A glutamate on one of its helices is the landmark of this site on a Mycetocola cysteine methyltransferase, and the binder facing it is a nanobody (VHH). Every outcome and structure here comes from computer models of the two proteins together, and none is measured.

Target sequence: MPEITDAEAFLEGVYVVALAIPAGRVMSYGGIAAALGTRAARQVGKILASQGDDLPWWRVVRADGTLPAELQARARSHWLSEGTPVRGTGADTRPAAAAFLRPQKNALRPGDRPVESGPPNGEHGNPLR

Starting nanobody: QVQLQESGGGLVQAGGSLRLSCAASRSISNFVAVNWYRQPPGMQRELVATILHRKRTLYADSVKGRFTISRDRARNTVYLQMNSLKPEDTGVYYCNAGVYDVELGRLQNYWGQGTQVTVSS

Modelled complex:
């Protein structure tokens, strides 16, 4: 019998969901995890970082619209070119609520620490630059 | 809301070949995995082959080297090429897909109705 590991299935799922995000729209890391039936938002972030430009990493952000600072400037170019609704200015530019495909948690990580179940801060990632 | 339609089954002599098709009613770009199962007469349904979104393929030991799963994204179709067929390959072949449903925002699982393959000796 063919066997697919849970990690392989999860990777395939993240790939499919991320590629389905239209230009000009975004999802949160937690939103992708929820679409796959899990709470593994940190692992979503790890996959995005490991896959580089194979995935549209700038369309996946924290629930408040932010990315790690080292990625924000590059993402801003993508958001502007794709017509993504944004708010804020300069280094604080981020997708606006209207950019999100589905309702998101309004409270940034209610009761959860940002490190464990929130956005993948510790994965200051390398979507291959 | 994905419909899967199998075709290509039929009667074939041992040593022959068939190509099964699984046509999807929507783009297969949202398919995480497509599986072929078969149910031999009087037996439990068994997994035969899998193709993942990133093209990795997996096969049951009983069909390795004889069957090839592939896909055509332009036609939204997944194929099972079955060569060197044996009477033991007789059964109803089902297409199954795990699909990210964009409207629902979650994974869904879909089955086709099946196509009969009969291999005579």
């Amino acid at each position: 019998m063919p066997e697919i590991t849970d990690a392989e299935a999860f990777l395939e799922g993240v790939y499919v969901v991320a590629l389905a995000i239209p230009a000009g729209r975004v999802m949160s890391y937690g939103g992708i995890a929820a679409a796959l039936g899990t709470r593994a938002a940190r692992q979503v972030g790890k996959i995005l970082a490991s896959q580089g430009d194979d995935l549209p990493w700038w369309r996946v952000v924290r629930a408040d619209g932010t990315l790690p600072a080292e990625l924000q400037a590059r993402a801003r170019s993508h958001w502007l070119s794709e017509g993504t609704p944004v708010r804020g200015t300069g280094a604080d530019t981020r997708p606006a609520a209207a950019a999100f495909l589905r309702p998101q948690k309004n409270a940034l990580r209610p009761g959860d620490r940002p490190v464990e179940s929130g956005p993948p801060n510790g994965e200051h990632g390398n979507p291959l630059r | 809301q994905v419909q899967l339609q199998e075709s290509g089954g039929g009667l074939v002599q041992a040593g022959g070949s068939l190509r099964l098709s699984c046509a999807a009613s929507r783009s297969i770009s949202n398919f995480v995995a497509v599986n072929w199962y078969r149910q031999p007469p009087g037996m439990q349904r068994e997994l035969v082959a899998t193709i993942l979104h990133r093209k990795r393929t997996l096969y049951a030991d009983s069909v390795k080297g004889r069957f090839t799963i592939s896909r055509d994204r332009a036609r939204n179709t997944v194929y099972l090429q079955m060569n060197s067929l044996k009477p033991e390959d007789t059964g109803v072949y089902y297409c199954n897909a795990g699909v990210y449903d964009v409207e629902l925002g979650r994974l869904q699982n879909y089955w086709g109705q099946g196509t009969q393959v009969t291999v005579s000796s």

Numbering runs sequentially along each chain, without an antibody scheme. The glutamate is target E12. At the start, it forms a salt bridge with binder R54 and hydrogen bonds with the backbone of binder H53 and R54. Each candidate edits the baseline, the best design so far.

Q: What does N30->G do in CDR1, where the asparagine grazes target V16 and A20?

A: It is predicted to weaken binding sharply and is dropped. The model no longer places the binder with confidence. Such faint contacts do not explain the loss, though glycine's flexibility may unsettle the loop.

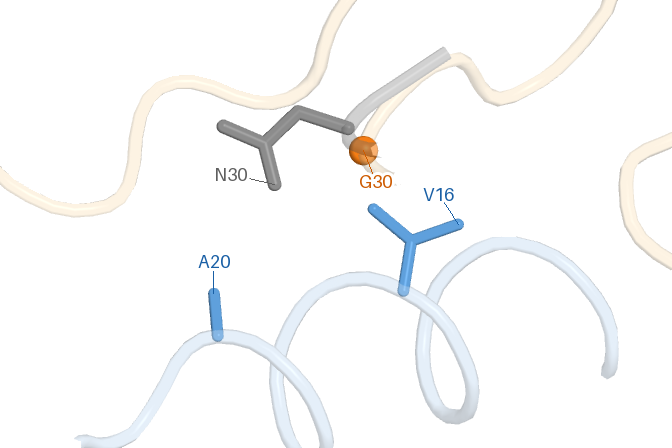
N30->G is overlaid on the earlier pose near target V16 and A20, with the old side chain gray, the new one orange and the target blue. Each close-up shows one of several predicted models, with close polar atoms joined by dashes; some don't hold up in repeat predictions, and the text doesn't count them.

Q: CDR2's L52 rests against target I4 and E12. How does L52->Y fare?

A: It outperforms in silico and becomes the baseline. Tyrosine lies against target E8, A9 and E12, and its broad ring probably covers the helix better. The binder also resettles: its R54 hydrogen-bonds to target Q51 and its R56 leans on target E8, while its L47 leaves target P2.

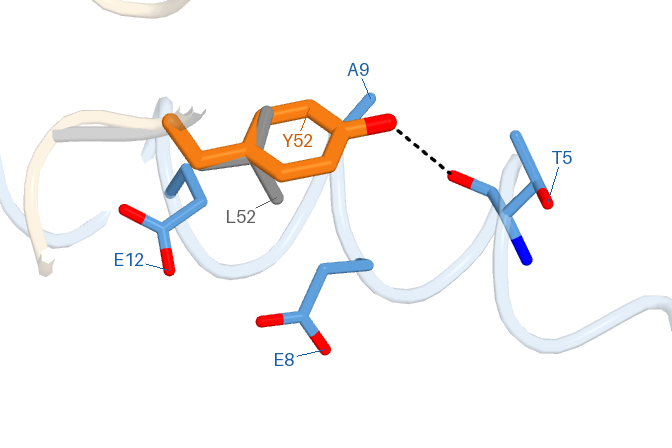
L52->Y is shown near target E8, A9 and E12, with the old binder overlaid on the new pose.

Q: What about G105->L in CDR3, where glycine only brushes target A35?

A: This is predicted to improve binding and is carried forward. With some repositioning of the binder, leucine meets the target loop at L101, R102 and P103. It likely buries nonpolar surface that glycine, with no side chain, cannot reach.

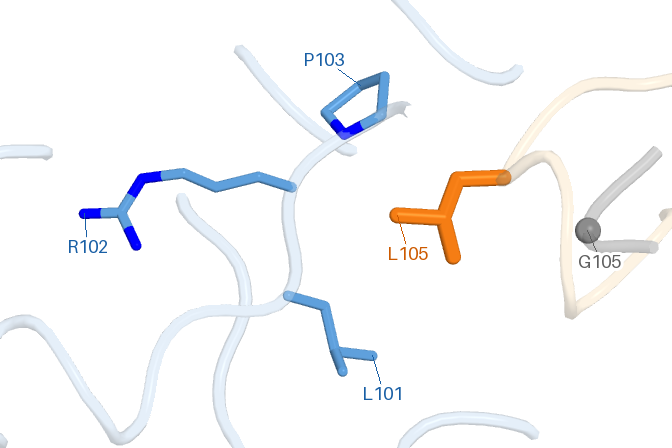
G105->L is shown with target L101, R102 and P103.

Q: CDR1's V32 nestles against target E12, G13 and V16. What follows from V32->E?

A: The candidate is less likely to bind, by the model, and is set aside. Glutamate still meets target E12 and V16 but loses G13. A negative charge beside E12 is the likely problem, despite a new backbone hydrogen bond between binder E103 and target Q104.

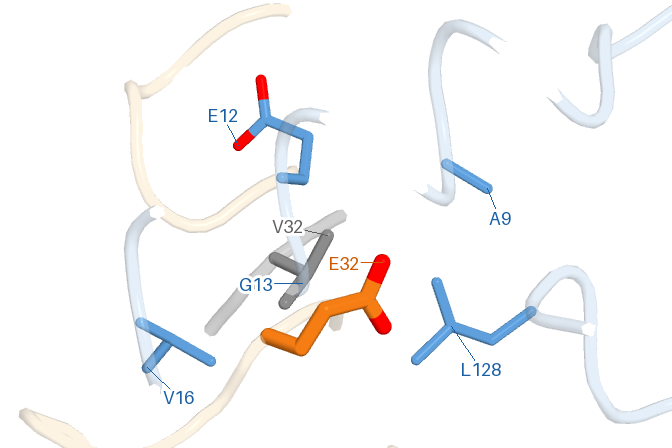
V32->E is shown with target E12, G13 and V16.

Q: How does L105->S compare, replacing the leucine that lies along target L101, R102 and P103?

A: It underperforms badly in silico, so leucine stays. Serine retains only target P103. Together with the glycine result, this suggests that the loop rewards a sizeable hydrophobic side chain.

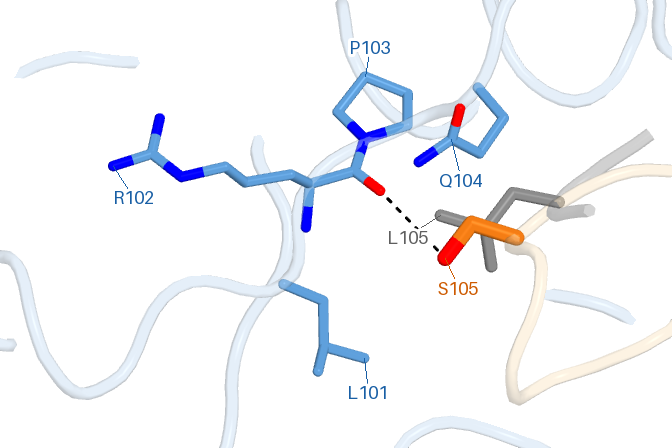
L105->S is shown beside target L101, R102 and P103.

Q: In the current baseline, binder Y52 contacts target I4, A9 and E12. What does Y52->F change?

A: Predicted binding is about the same, and tyrosine is kept. Phenylalanine meets target A9, E12 and L128. The ring, then, seems to matter more than its hydroxyl.

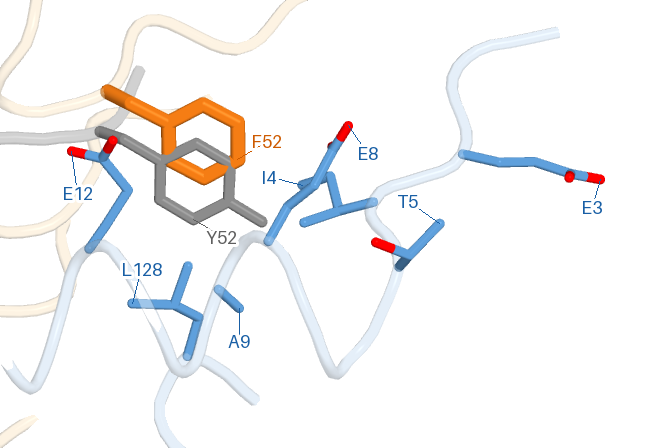
Y52->F is shown among target I4, A9, E12 and L128.

Q: CDR3's L107 shares a backbone-to-backbone hydrogen bond with target A35. What happens with L107->Y?

A: The edit is predicted to impair binding and is discarded. Tyrosine keeps that bond and adds contact with target P2, I4 and L36, so the contacts alone do not explain the decline. Its bulk may push the binder into a poorer fit.

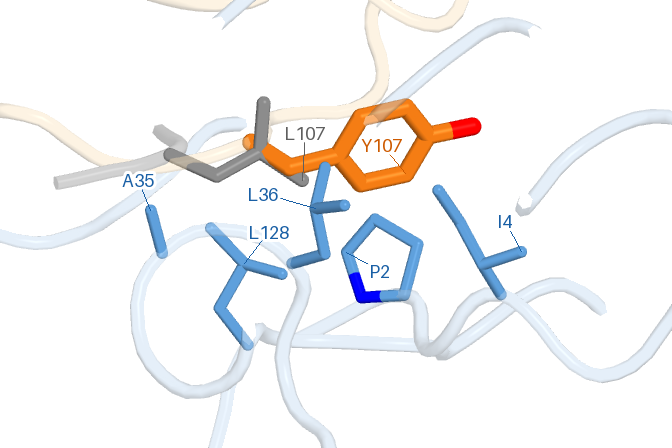
L107->Y is shown with target P2, I4, A35 and L36.

Q: What is the effect of T57->S, at a CDR2 residue with no lasting hold on the target?

A: It performs on a par in silico and is not adopted. Serine makes no consistent contact either, so the lost methyl group probably has little interface role.

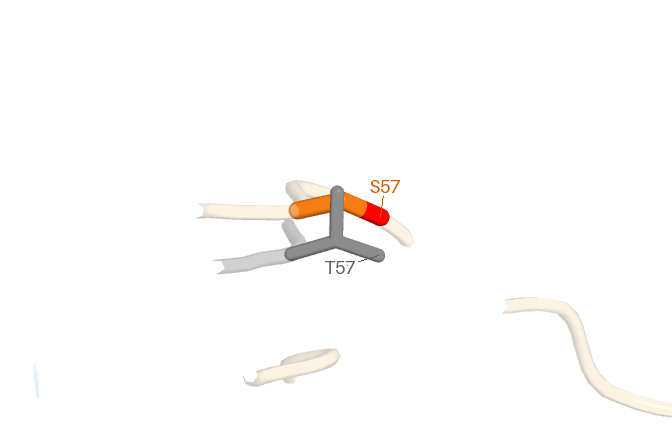
T57->S is shown with no target residue close enough to draw.

Q: And F31->L in CDR1, where phenylalanine skims target V16?

A: The model rates it about equally likely to bind, and the baseline stands. Leucine skims the same residue. Changes elsewhere may cancel out: binder H53 loses target E12 and V16, for example, while binder A33 gains target M1 and binder Y100 gains target A35.

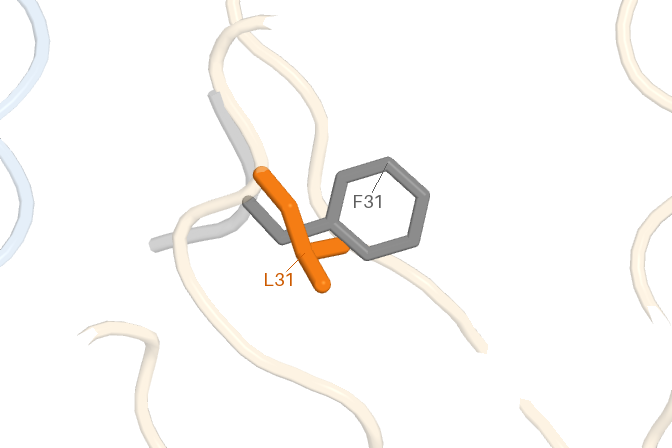
F31->L is shown without target residues, as none lies near enough.

Q: CDR3's L104 touches target A107. How does L104->I do?

A: Predicted binding barely moves, so leucine remains. Isoleucine gives up target A107 and only grazes target P103, suggesting that the original contact contributes little.

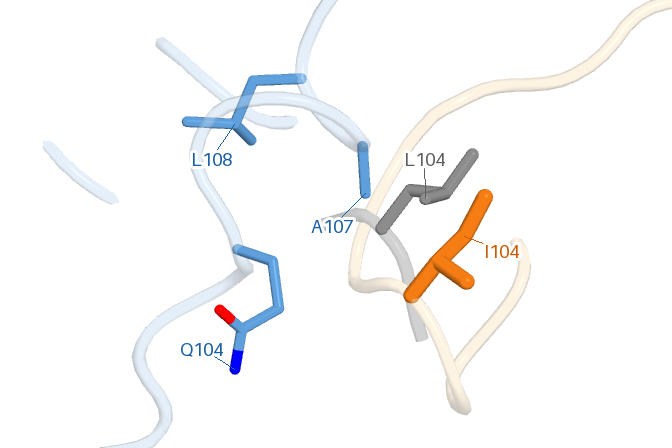
L104->I is shown near target Q104, A107 and L108.

Q: What comes of N109->D in CDR3, where asparagine lightly meets target P2 and N126?

A: It ties with the baseline in silico and is left out. Aspartate finds no regular partner, which may be why the added charge hardly registers.

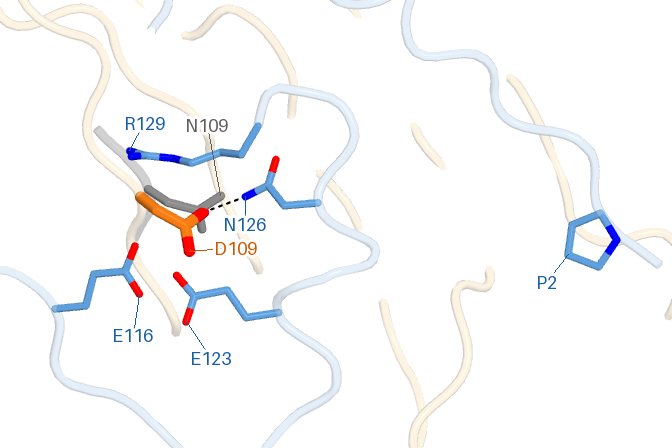
N109->D is shown near target P2, N126 and R129.

Q: CDR2's H53 sits against target V16 and hydrogen-bonds to target E12 through its backbone. What does H53->F bring?

A: It is predicted to strengthen binding and joins the baseline. The backbone bond survives a change in pose, and the new ring contacts target Y15, V16 and L19. This hydrophobic stretch of helix probably suits phenylalanine better than the more polar histidine.

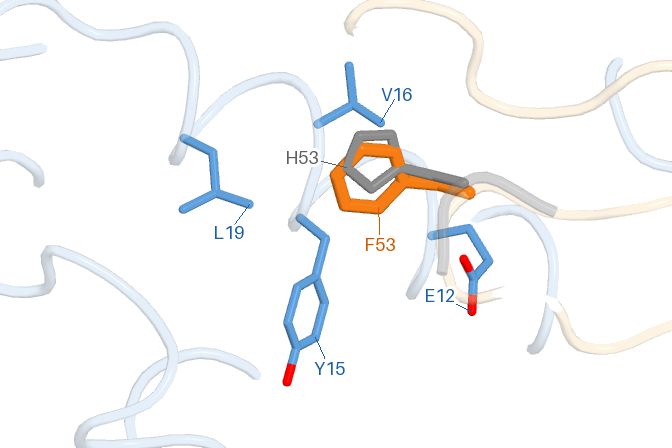
H53->F is shown with target E12, Y15, V16 and L19.

Q: Binder L107 now touches target P2 and I4, besides its backbone bond to target A35. How does L107->V fare?

A: No real change in binding is predicted, and leucine is retained. Valine loses target P2 and I4 but preserves the bond. Given the tyrosine result, extra side-chain contact seems to earn little here.

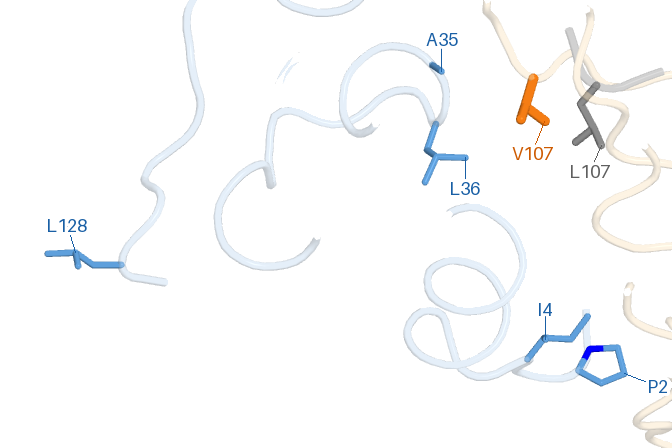
L107->V is shown with target P2, I4 and A35.

Q: CDR3's Y100 covers target V16, V17 and A20. What does Y100->F do?

A: The candidate is about as likely to bind, by the model, and tyrosine stays. Phenylalanine keeps target V17 and A20 and trades V16 for A35. The hydroxyl appears dispensable on this nonpolar patch.

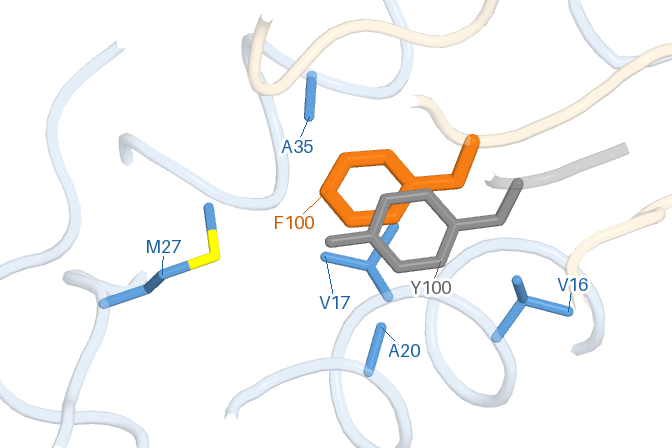
Y100->F is shown with target V16, V17, A20 and A35.

Q: What about R106->Y in CDR3, where arginine hydrogen-bonds to the backbone of target A34?

A: It comes out level in silico and is not taken up. Tyrosine lacks the bond but rests against target A34, A35 and P110. That packing, with a few contacts gained elsewhere, may compensate.

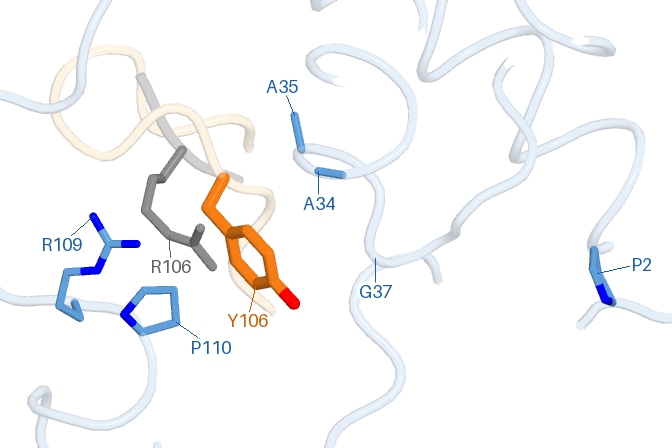
R106->Y is shown with target A34, A35 and P110.

Q: N96, at the base of CDR3, makes glancing contact with target R129. What follows from N96->I?

A: Predicted binding holds steady, and the baseline is unchanged. Isoleucine meets target P127, while binder L58 gains target I4 and binder R56 loses its packing with target E8. Hydrophobic contact near the target's chain end seems to offer no net benefit.

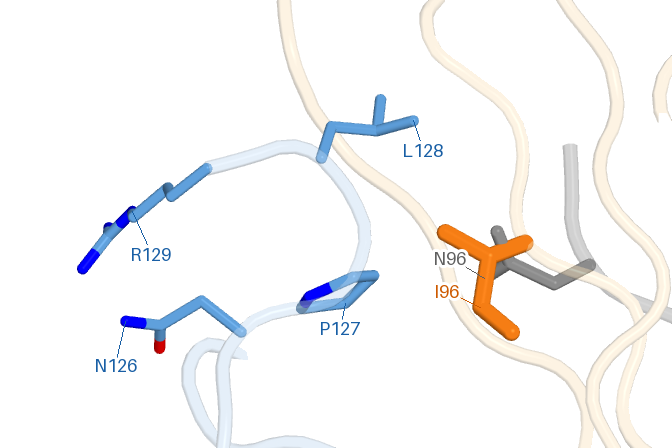
N96->I is shown beside target P127 and R129.

Q: How does Y100->M compare, given that the tyrosine spans target V16, V17 and A20?

A: It is predicted to impair binding severely and is rejected. Methionine reaches target V16, V17 and A35 but misses A20. Since phenylalanine is tolerated, the patch probably needs a flat, rigid ring, which a flexible chain cannot imitate.

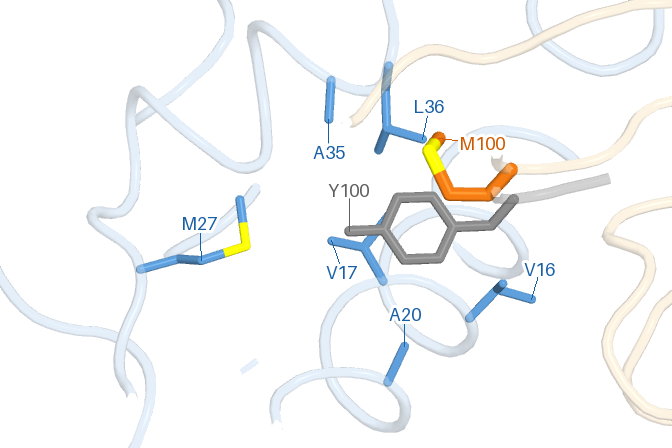
Y100->M is shown with target V16, V17, A20 and A35.

Q: With F53 in place, binder Y52 lies against target E8, A9 and E12. What does Y52->F do in this setting?

A: Predicted binding is again about equal, and tyrosine stays. Phenylalanine holds target A9 and E12 without E8, further evidence that the ring is what counts.

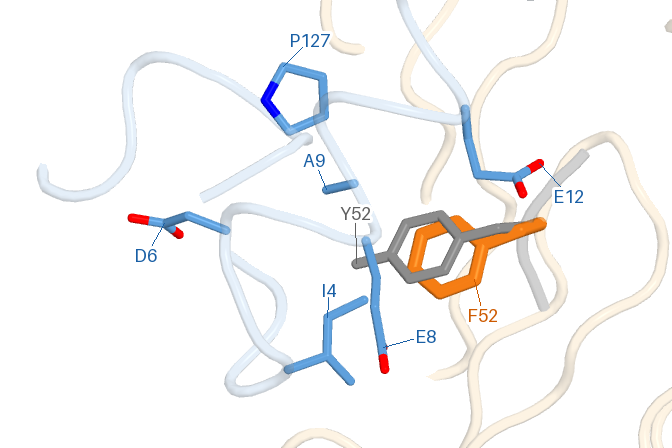
Y52->F is shown near target E8, A9 and E12.

The best design overall carries L52->Y + G105->L + H53->F. It far outperforms the starting nanobody in silico, and its interface is modelled with confidence.

Final nanobody: QVQLQESGGGLVQAGGSLRLSCAASRSISNFVAVNWYRQPPGMQRELVATIYFRKRTLYADSVKGRFTISRDRARNTVYLQMNSLKPEDTGVYYCNAGVYDVELLRLQNYWGQGTQVTVSS

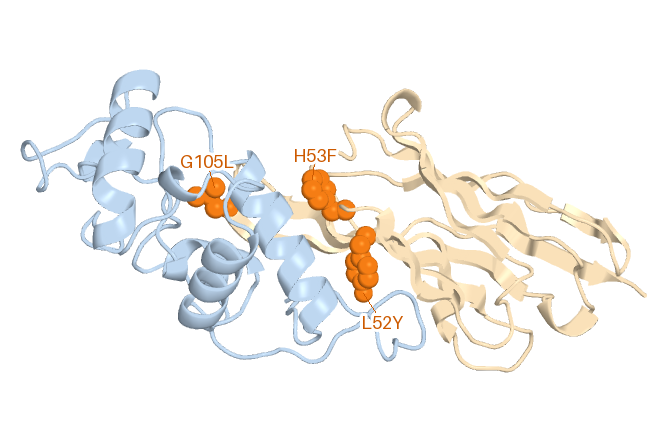
The final complex is shown with the target pale blue, the binder pale orange and the side chains that differ from the start as orange spheres.

What the predictions favor on this target is aromatic coverage of the helix around E12. Binder position 52 suits tyrosine or phenylalanine against target A9 and E12, and position 53 suits phenylalanine against target Y15, V16 and L19. Binder position 100 needs a ring over target V17 and A20. Beyond that helix, leucine at binder position 105 engages target L101, R102 and P103.

The final model also retains salt bridges from binder R54 to target E12 and from binder R56 to target E8, although neither arginine is tested by an edit. Binder position 107 supplies a backbone bond to target A35 and accepts leucine or valine, while binder V32 fits against target E12, G13 and V16.

In the binder, the predictions argue against glycine at 30, glutamate at 32, methionine at 100, glycine or serine at 105 and tyrosine at 107. The edits tried at 31, 57, 96, 104, 106 and 109 make little computed difference.